# Minibinder mutations against an RNA-binding S4 domain-containing protein

The target is an RNA-binding S4 domain-containing protein from Alphaproteobacteria.

Target sequence: MTPNPAEDRAERLDKWLWQARFFKSRSIAAKAIQERRVRVNQAVVTKTHHKVRRGDVLTFAQGANVRVIEVQDCATTRGPAVVARLLYTDLLADGPKPKERAAAGEAWAAV

Starting binder sequence: QKYYYSRKEYRELQKEAQKLIKLIIKEKKKAGSKGDDKKIEALWDELFEAADKAYKASRELYKQQ

The predicted pose of the binder on its target:
Amino acid sequence: MTPNPAEDRAERLDKWLWQARFFKSRSIAAKAIQERRVRVNQAVVTKTHHKVRRGDVLTFAQGANVRVIEVQDCATTRGPAVVARLLYTDLLADGPKPKERAAAGEAWAAV
Amino acid sequence: QKYYYSRKEYRELQKEAQKLIKLIIKEKKKAGSKGDDKKIEALWDELFEAADKAYKASRELYKQQ
Repeated sequence: MTPNPAEDRAERLDKWLWQARFFKSRSIAAKAIQERRVRVNQAVVTKTHHKVRRGDVLTFAQGANVRVIEVQDCATTRGPAVVARLLYTDLLADGPKPKERAAAGEAWAAV
Repeated sequence: QKYYYSRKEYRELQKEAQKLIKLIIKEKKKAGSKGDDKKIEALWDELFEAADKAYKASRELYKQQ
């Protein structure tokens, strides 16, 4: 394995989903992949060891919601939630919660 | 630019996703036969096609701004 690919880091799909905190355990992530519940770049992937890297677009269900996210980085460990959010960009506008939106009058989100 | 996808379209997508996920859960609880697996897969495919359409629409809306 090449030790210096910071710009081109890759990780197993099951591990990445767990590191990004979309699933509680790697086992649960692997099962979702095997059950055809995850797409990478619009193609169903069933191999849990499928490598993902920066720029890949993942589509999957999380609880009752669907997520479309772009991989930004891979981690070596599963960090806290604030770090996990740095691993991806949410490509769908999931917006602020309605209460937060209404209260702010969309000041920070508008214009 | 704040949100590429209108808040209404996002909510509609998630409502559709919730409906499909409820149907999937219901099918899983019924019997677990091989026939149910094919129906479950079709429901997932429908969900992902809807998400893909939403993503593409979001990208186009962003470009027009």

None of these binders has been made or tested; all structures and binding effects are computed predictions.

## Tyrosine 10 to phenylalanine, glutamine 18 to asparagine, aspartate 52 to histidine

Do these three mutations hurt or help binding?

Prediction: They hurt, compared with the reference (the best design so far, here the starting one). Originally, binder Tyr10 touches target Leu92 and Ala93, binder Gln18 touches target Ala64, and binder Asp52 hydrogen-bonds to target Gln42. The variant cannot be placed reliably, and no single mutation can be blamed.

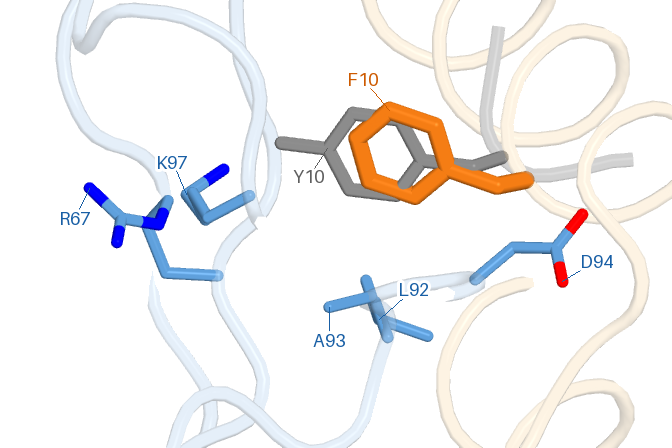
Tyrosine 10 to phenylalanine near target Leu92 and Ala93, with the old side chain gray, the new one orange and the target blue. These views use one predicted model apiece and draw its polar contacts as dashes; only those that persist from model to model count as bonds in the text.

## Tyrosine 5 to isoleucine

Does this variant bind more tightly or more loosely than the reference?

Prediction: More tightly. Binder Tyr5, in a loop, has no lasting target contact, whereas isoleucine rests against target Leu92 in a shifted pose. Pairing these nonpolar side chains plausibly helps. The variant becomes the reference.

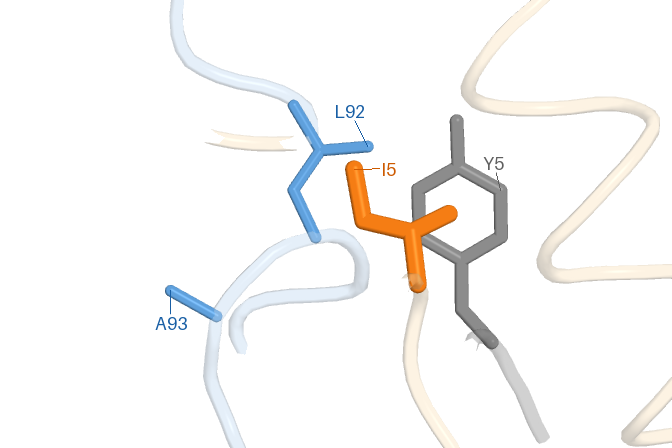
Tyrosine 5 to isoleucine beside target Leu92 and Ala93.

## Glutamine 18 to arginine

Would you expect glutamine 18 to arginine to loosen the binder's hold?

Prediction: No, the hold is about the same. On the binder's first helix, arginine still touches target Ala64 but loses glutamine's hydrogen bond to target Asn65. Gains elsewhere, including a salt bridge from binder Lys28 to target Glu35, may compensate. The reference stays.

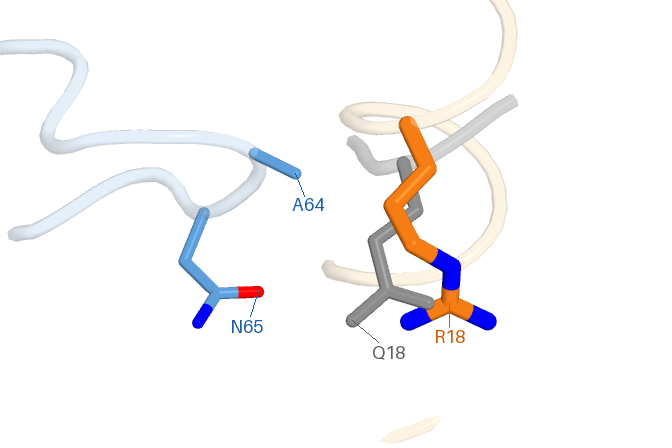
Glutamine 18 to arginine beside target Ala64 and Asn65.

## Glutamate 41 to arginine

How would glutamate 41 to arginine change engagement with the target?

Prediction: It leaves engagement essentially unchanged. On the binder's second helix, a salt bridge to target Arg36 gives way to contact between like charges. That salt bridge may be worth little, or a new contact between binder Leu47 and target Val66 may offset its loss. The mutation is not kept.

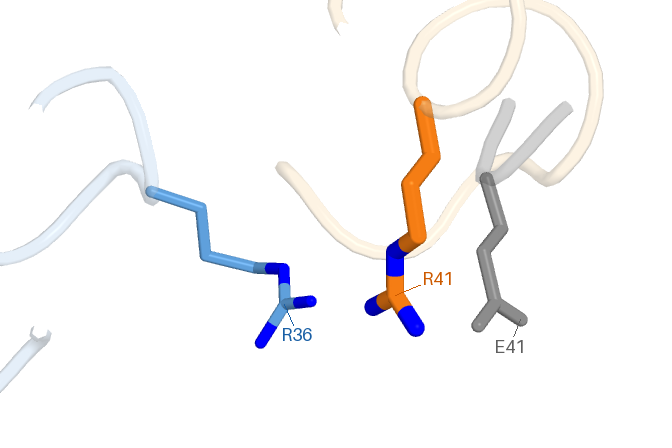
Glutamate 41 to arginine beside target Arg36.

## Tyrosine 10 to phenylalanine, leucine 13 to methionine, tyrosine 55 to asparagine

If this variant were made, would it lose grip?

Prediction: Yes, its grip would loosen greatly. In the reference, binder Tyr10 and Leu13 cover target Leu92, Leu13 also meets target Val66, and binder Tyr55 lies on target Val57, Val68 and Leu91. The variant has no dependable pose. Small, polar asparagine may suit that nonpolar patch poorly, but its effect is not isolated. All three are dropped.

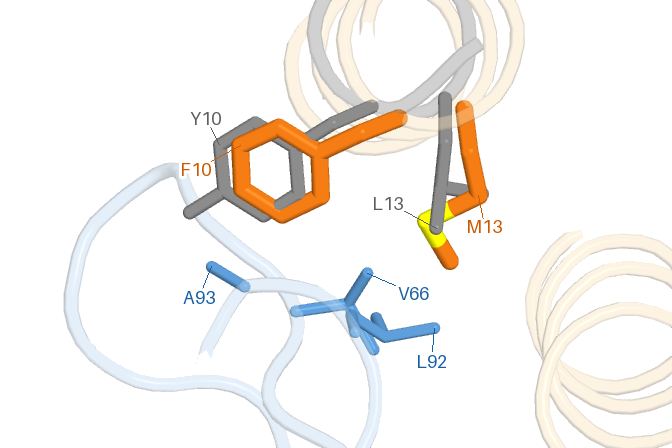
Tyrosine 10 to phenylalanine and leucine 13 to methionine, laid onto the earlier pose near target Val66, Leu92 and Ala93.

## Isoleucine 21 to valine

Does isoleucine 21 to valine hurt or help binding?

Prediction: It hurts. Binder Ile21 sits against target Ala64, while the shorter valine only grazes target Gly63, Ala64 and Val111. Binder Ala17 and Ala51 lose target Val66, although binder Leu47 gains it. In this pose, the extra carbon seems needed for reach, and isoleucine stays.

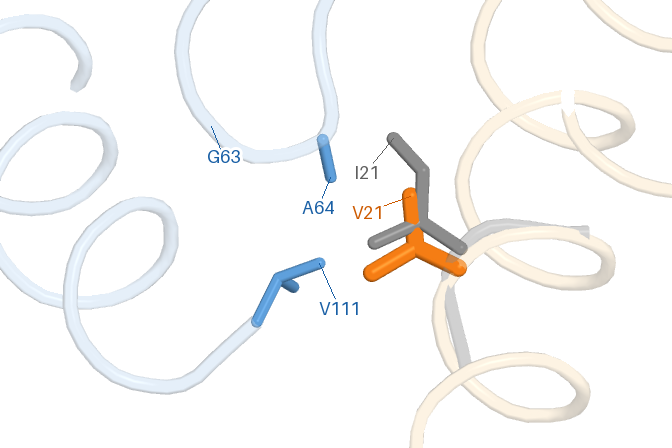
Isoleucine 21 to valine near target Gly63, Ala64 and Val111, with the old binder laid onto the new pose.

## Tyrosine 10 to phenylalanine

With only this mutation, is binding tighter or looser?

Prediction: Tighter than the reference. Either ring contacts target Leu92, but without the hydroxyl the pose shifts. Binder Gln14 and Gln18 gain hydrogen bonds to the backbone of target Leu92 and Val66, respectively, and binder Ile21 reaches target Ala61. These gains apparently outweigh losses that include binder Ile5's contact with target Leu92. The earlier setbacks involving Phe10 therefore probably reflect its companions or background. This variant becomes the reference.

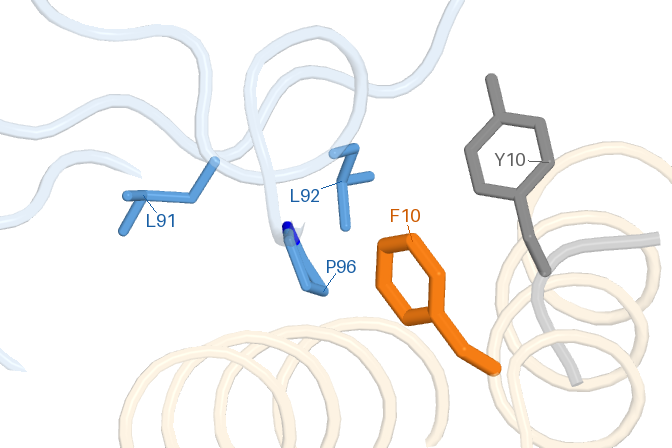
Tyrosine 10 to phenylalanine near target Leu91, Leu92 and Pro96, with the old binder laid onto the new pose.

## Serine 58 to glutamine

Would you expect serine 58 to glutamine to loosen the hold?

Prediction: Yes, it loosens sharply. Both side chains hydrogen-bond from the binder's second helix to the backbone of target Leu91. The pose moves, however, undoing the three contacts gained with Phe10, although others form. With these neighbors, the longer side chain may not fit the existing pose. The reference stands.

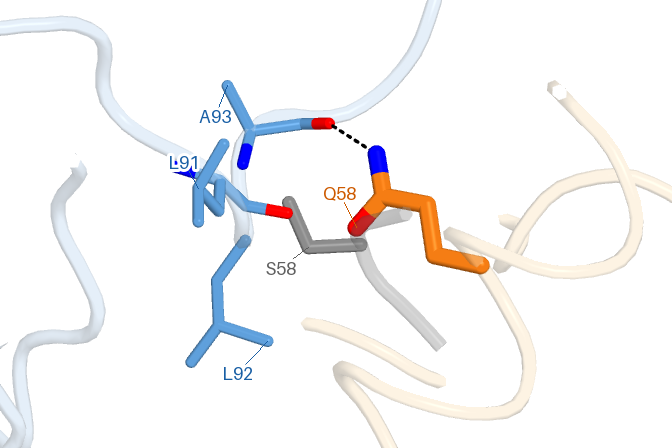
Serine 58 to glutamine near target Leu91, Leu92 and Ala93, with the old binder laid onto the new pose.

## Tyrosine 62 to arginine

How would tyrosine 62 to arginine change engagement?

Prediction: It weakens engagement. Near the end of the binder's second helix, Tyr62 lies against target Gly95 and Pro96, while arginine touches target Leu91 instead. A flat ring probably suits this loop better than a flexible, charged chain. Tyrosine is retained.

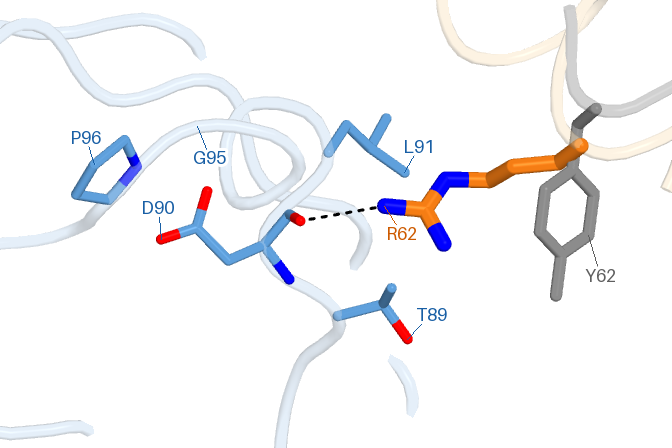
Tyrosine 62 to arginine near target Leu91, Gly95 and Pro96.

## Tyrosine 55 to histidine

If this variant were made, would it lose grip?

Prediction: Yes, its grip would loosen. The smaller ring keeps target Val57 and Val68 but loses Leu91. As the pose shifts, binder Gln18 loses its bond to target Val66, and binder Tyr62 leaves target Pro96. Histidine seems to cover the patch incompletely in this setting, and the reference stays.

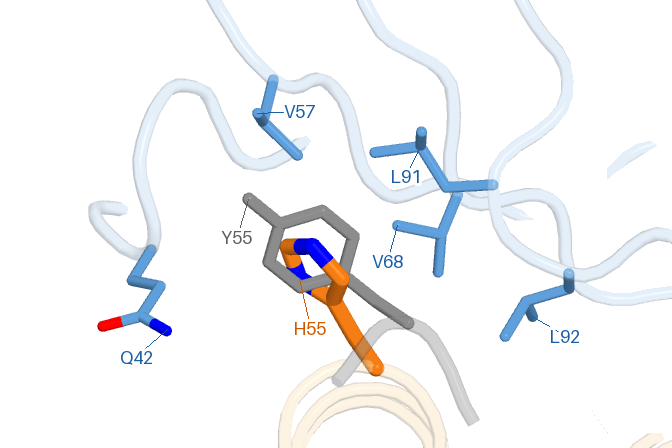
Tyrosine 55 to histidine near target Val57, Val68 and Leu91.

## Glutamine 14 to arginine, tyrosine 55 to histidine, serine 58 to glutamine

Do these mutations together hurt or help binding?

Prediction: They help. Binder Arg14 keeps the hydrogen bond to target Leu92's backbone, nestles against that residue and adds a salt bridge to target Asp94. Binder His55 retains target Val57, Val68 and Leu91, and binder Gln58 bonds to the backbone of target Ala93 as well as Leu91. Binder Arg11 and Tyr62 pick up target Asp94 and Lys97, respectively.

His55 and Gln58 are each unfavorable alone, so context matters. Arg14 may steady a pose that suits them, but it is never tried separately. All three enter the reference.

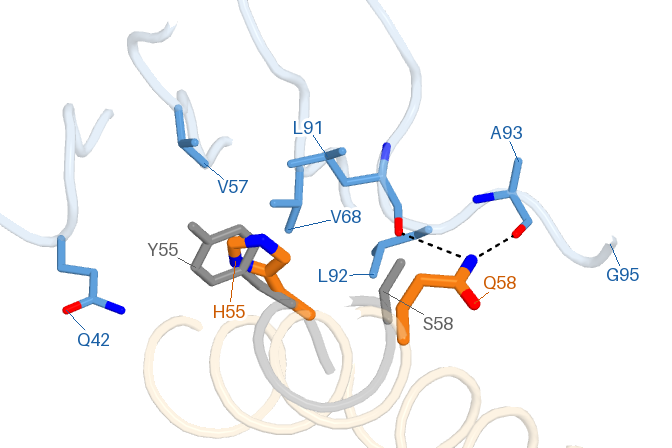
Tyrosine 55 to histidine and serine 58 to glutamine near target Val57, Val68, Leu91 and Ala93.

## Tyrosine 62 to threonine

Does this variant bind more tightly or more loosely?

Prediction: More loosely. Binder Tyr62 leans on target Lys97, whereas threonine finds no stable contact, and binder Gln58 loses both backbone bonds. The large ring may brace the target loop for those bonds. Tyrosine stays.

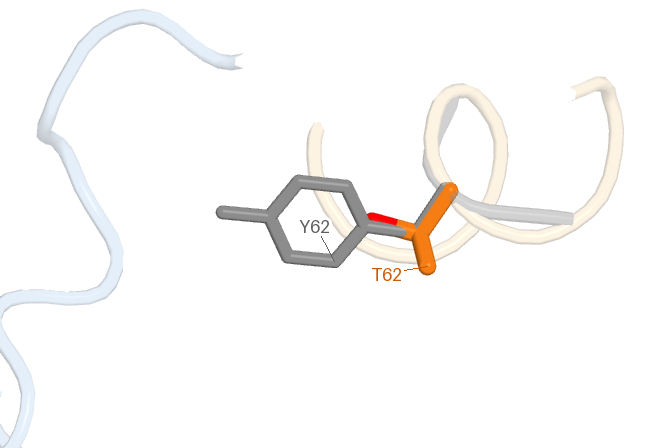
Tyrosine 62 to threonine, with the old binder laid onto the new pose and no target residue close enough to draw.

## Glutamine 58 to methionine

Would you expect glutamine 58 to methionine to loosen the hold?

Prediction: Yes, it loosens. Methionine lacks the amide that bonds to the backbone of target Leu91 and Ala93, and merely brushes target Leu91 and Gly95. Binder Arg11 also loses its salt bridge to target Asp94. This site appears to need a hydrogen-bond partner, and glutamine remains.

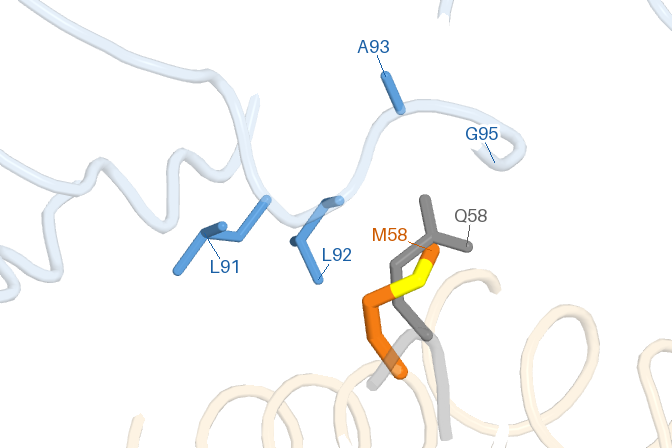
Glutamine 58 to methionine near target Leu91, Ala93 and Gly95.

## Aspartate 36 to serine, tryptophan 44 to tyrosine, aspartate 52 to histidine

How would these mutations change engagement?

Prediction: They weaken it greatly. Binder position 36 has no persistent contact either way, and binder His52 preserves the hydrogen bond to target Gln42. Binder Trp44 spans target Arg37 and Ala61, but tyrosine reaches only Arg37, and binder Glu41 loses its salt bridge to that arginine. The smaller ring is a plausible cause, though not an isolated one. None is kept.

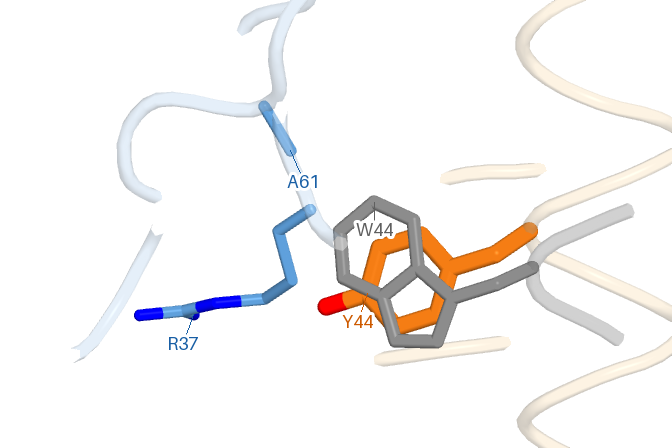
Tryptophan 44 to tyrosine beside target Arg37 and Ala61.

## Isoleucine 21 to valine

If the current reference carried this mutation, would it lose grip?

Prediction: No, its grip stays about the same. Valine now keeps isoleucine's contacts with target Ala61, Ala64 and Val66. Unlike the earlier pose, this one apparently brings the binder close enough for a shorter side chain. The reference keeps isoleucine.

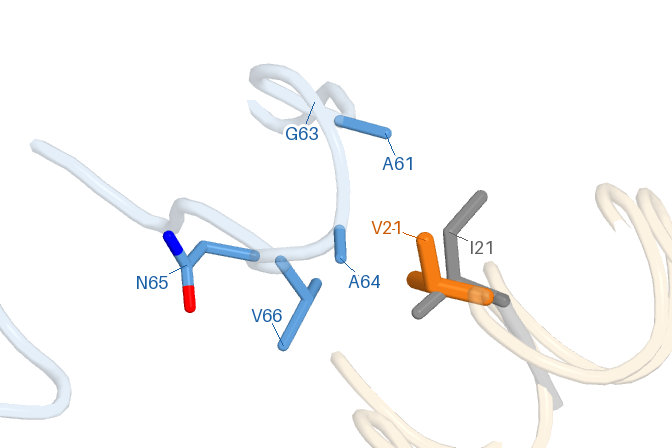
Isoleucine 21 to valine near target Ala61, Ala64 and Val66.

## Tyrosine 62 to glutamate

Does tyrosine 62 to glutamate hurt or help binding?

Prediction: It hurts. Glutamate could in principle pair with target Lys97, which the tyrosine touches, but it makes no lasting contact. Binder Gln58 again loses both backbone bonds. Ring packing seems more useful here than opposite charge, so the reference stands.

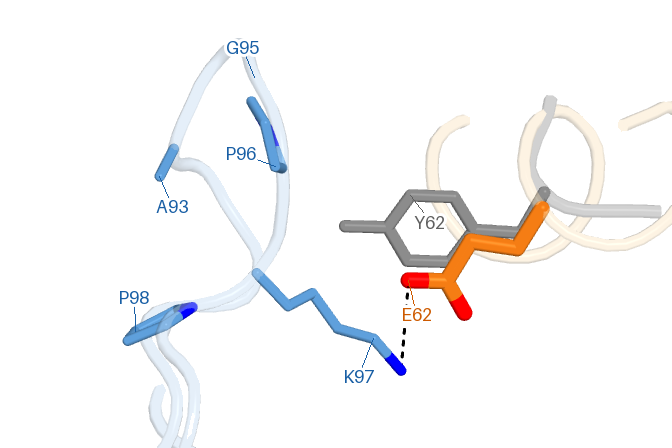
Tyrosine 62 to glutamate near target Pro96, Lys97 and Pro98.

## The final design and what the target favors

The best design combines tyrosine 5 to isoleucine, tyrosine 10 to phenylalanine, glutamine 14 to arginine, tyrosine 55 to histidine and serine 58 to glutamine. It is predicted to bind far better than the start, with a confidently modelled interface.

Final binder sequence: QKYYISRKEFRELRKEAQKLIKLIIKEKKKAGSKGDDKKIEALWDELFEAADKAHKAQRELYKQQ

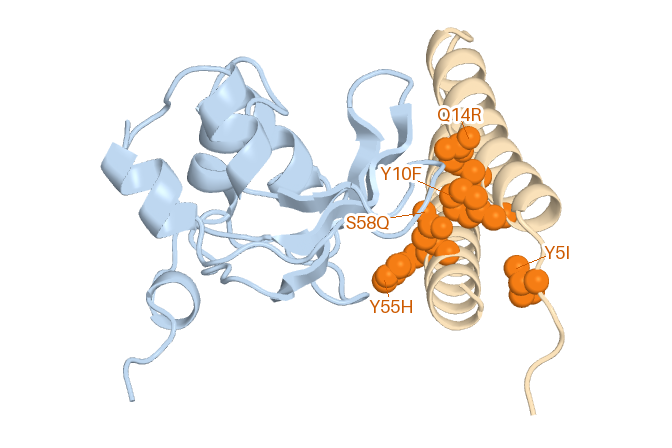
The final complex, with the target pale blue, the binder pale orange and side chains that differ from the start as orange spheres.

The predictions favor nonpolar cover for the target's hydrophobic residues: binder Phe10 on target Leu92, and isoleucine at binder position 21 (or valine, in the final pose) on target Ala61, Ala64 and Val66. Binder Trp44 and Phe48 lay large rings against target Arg37, although neither is varied alone.

Along the target loop from Leu91 to Lys97, the predictions favor hydrogen bonds to the backbone from binder Arg14 and Gln58, and the ring of binder Tyr62. Binder Arg7, Arg11 and Arg14 surround target Asp94 with positive charge. Nearby, binder position 55 seems to need a ring spanning target Val57, Val68 and Leu91.

They disfavor methionine at binder position 58, arginine, threonine or glutamate at 62, and introducing His55 or Gln58 alone; those two are favored only as a set with Arg14.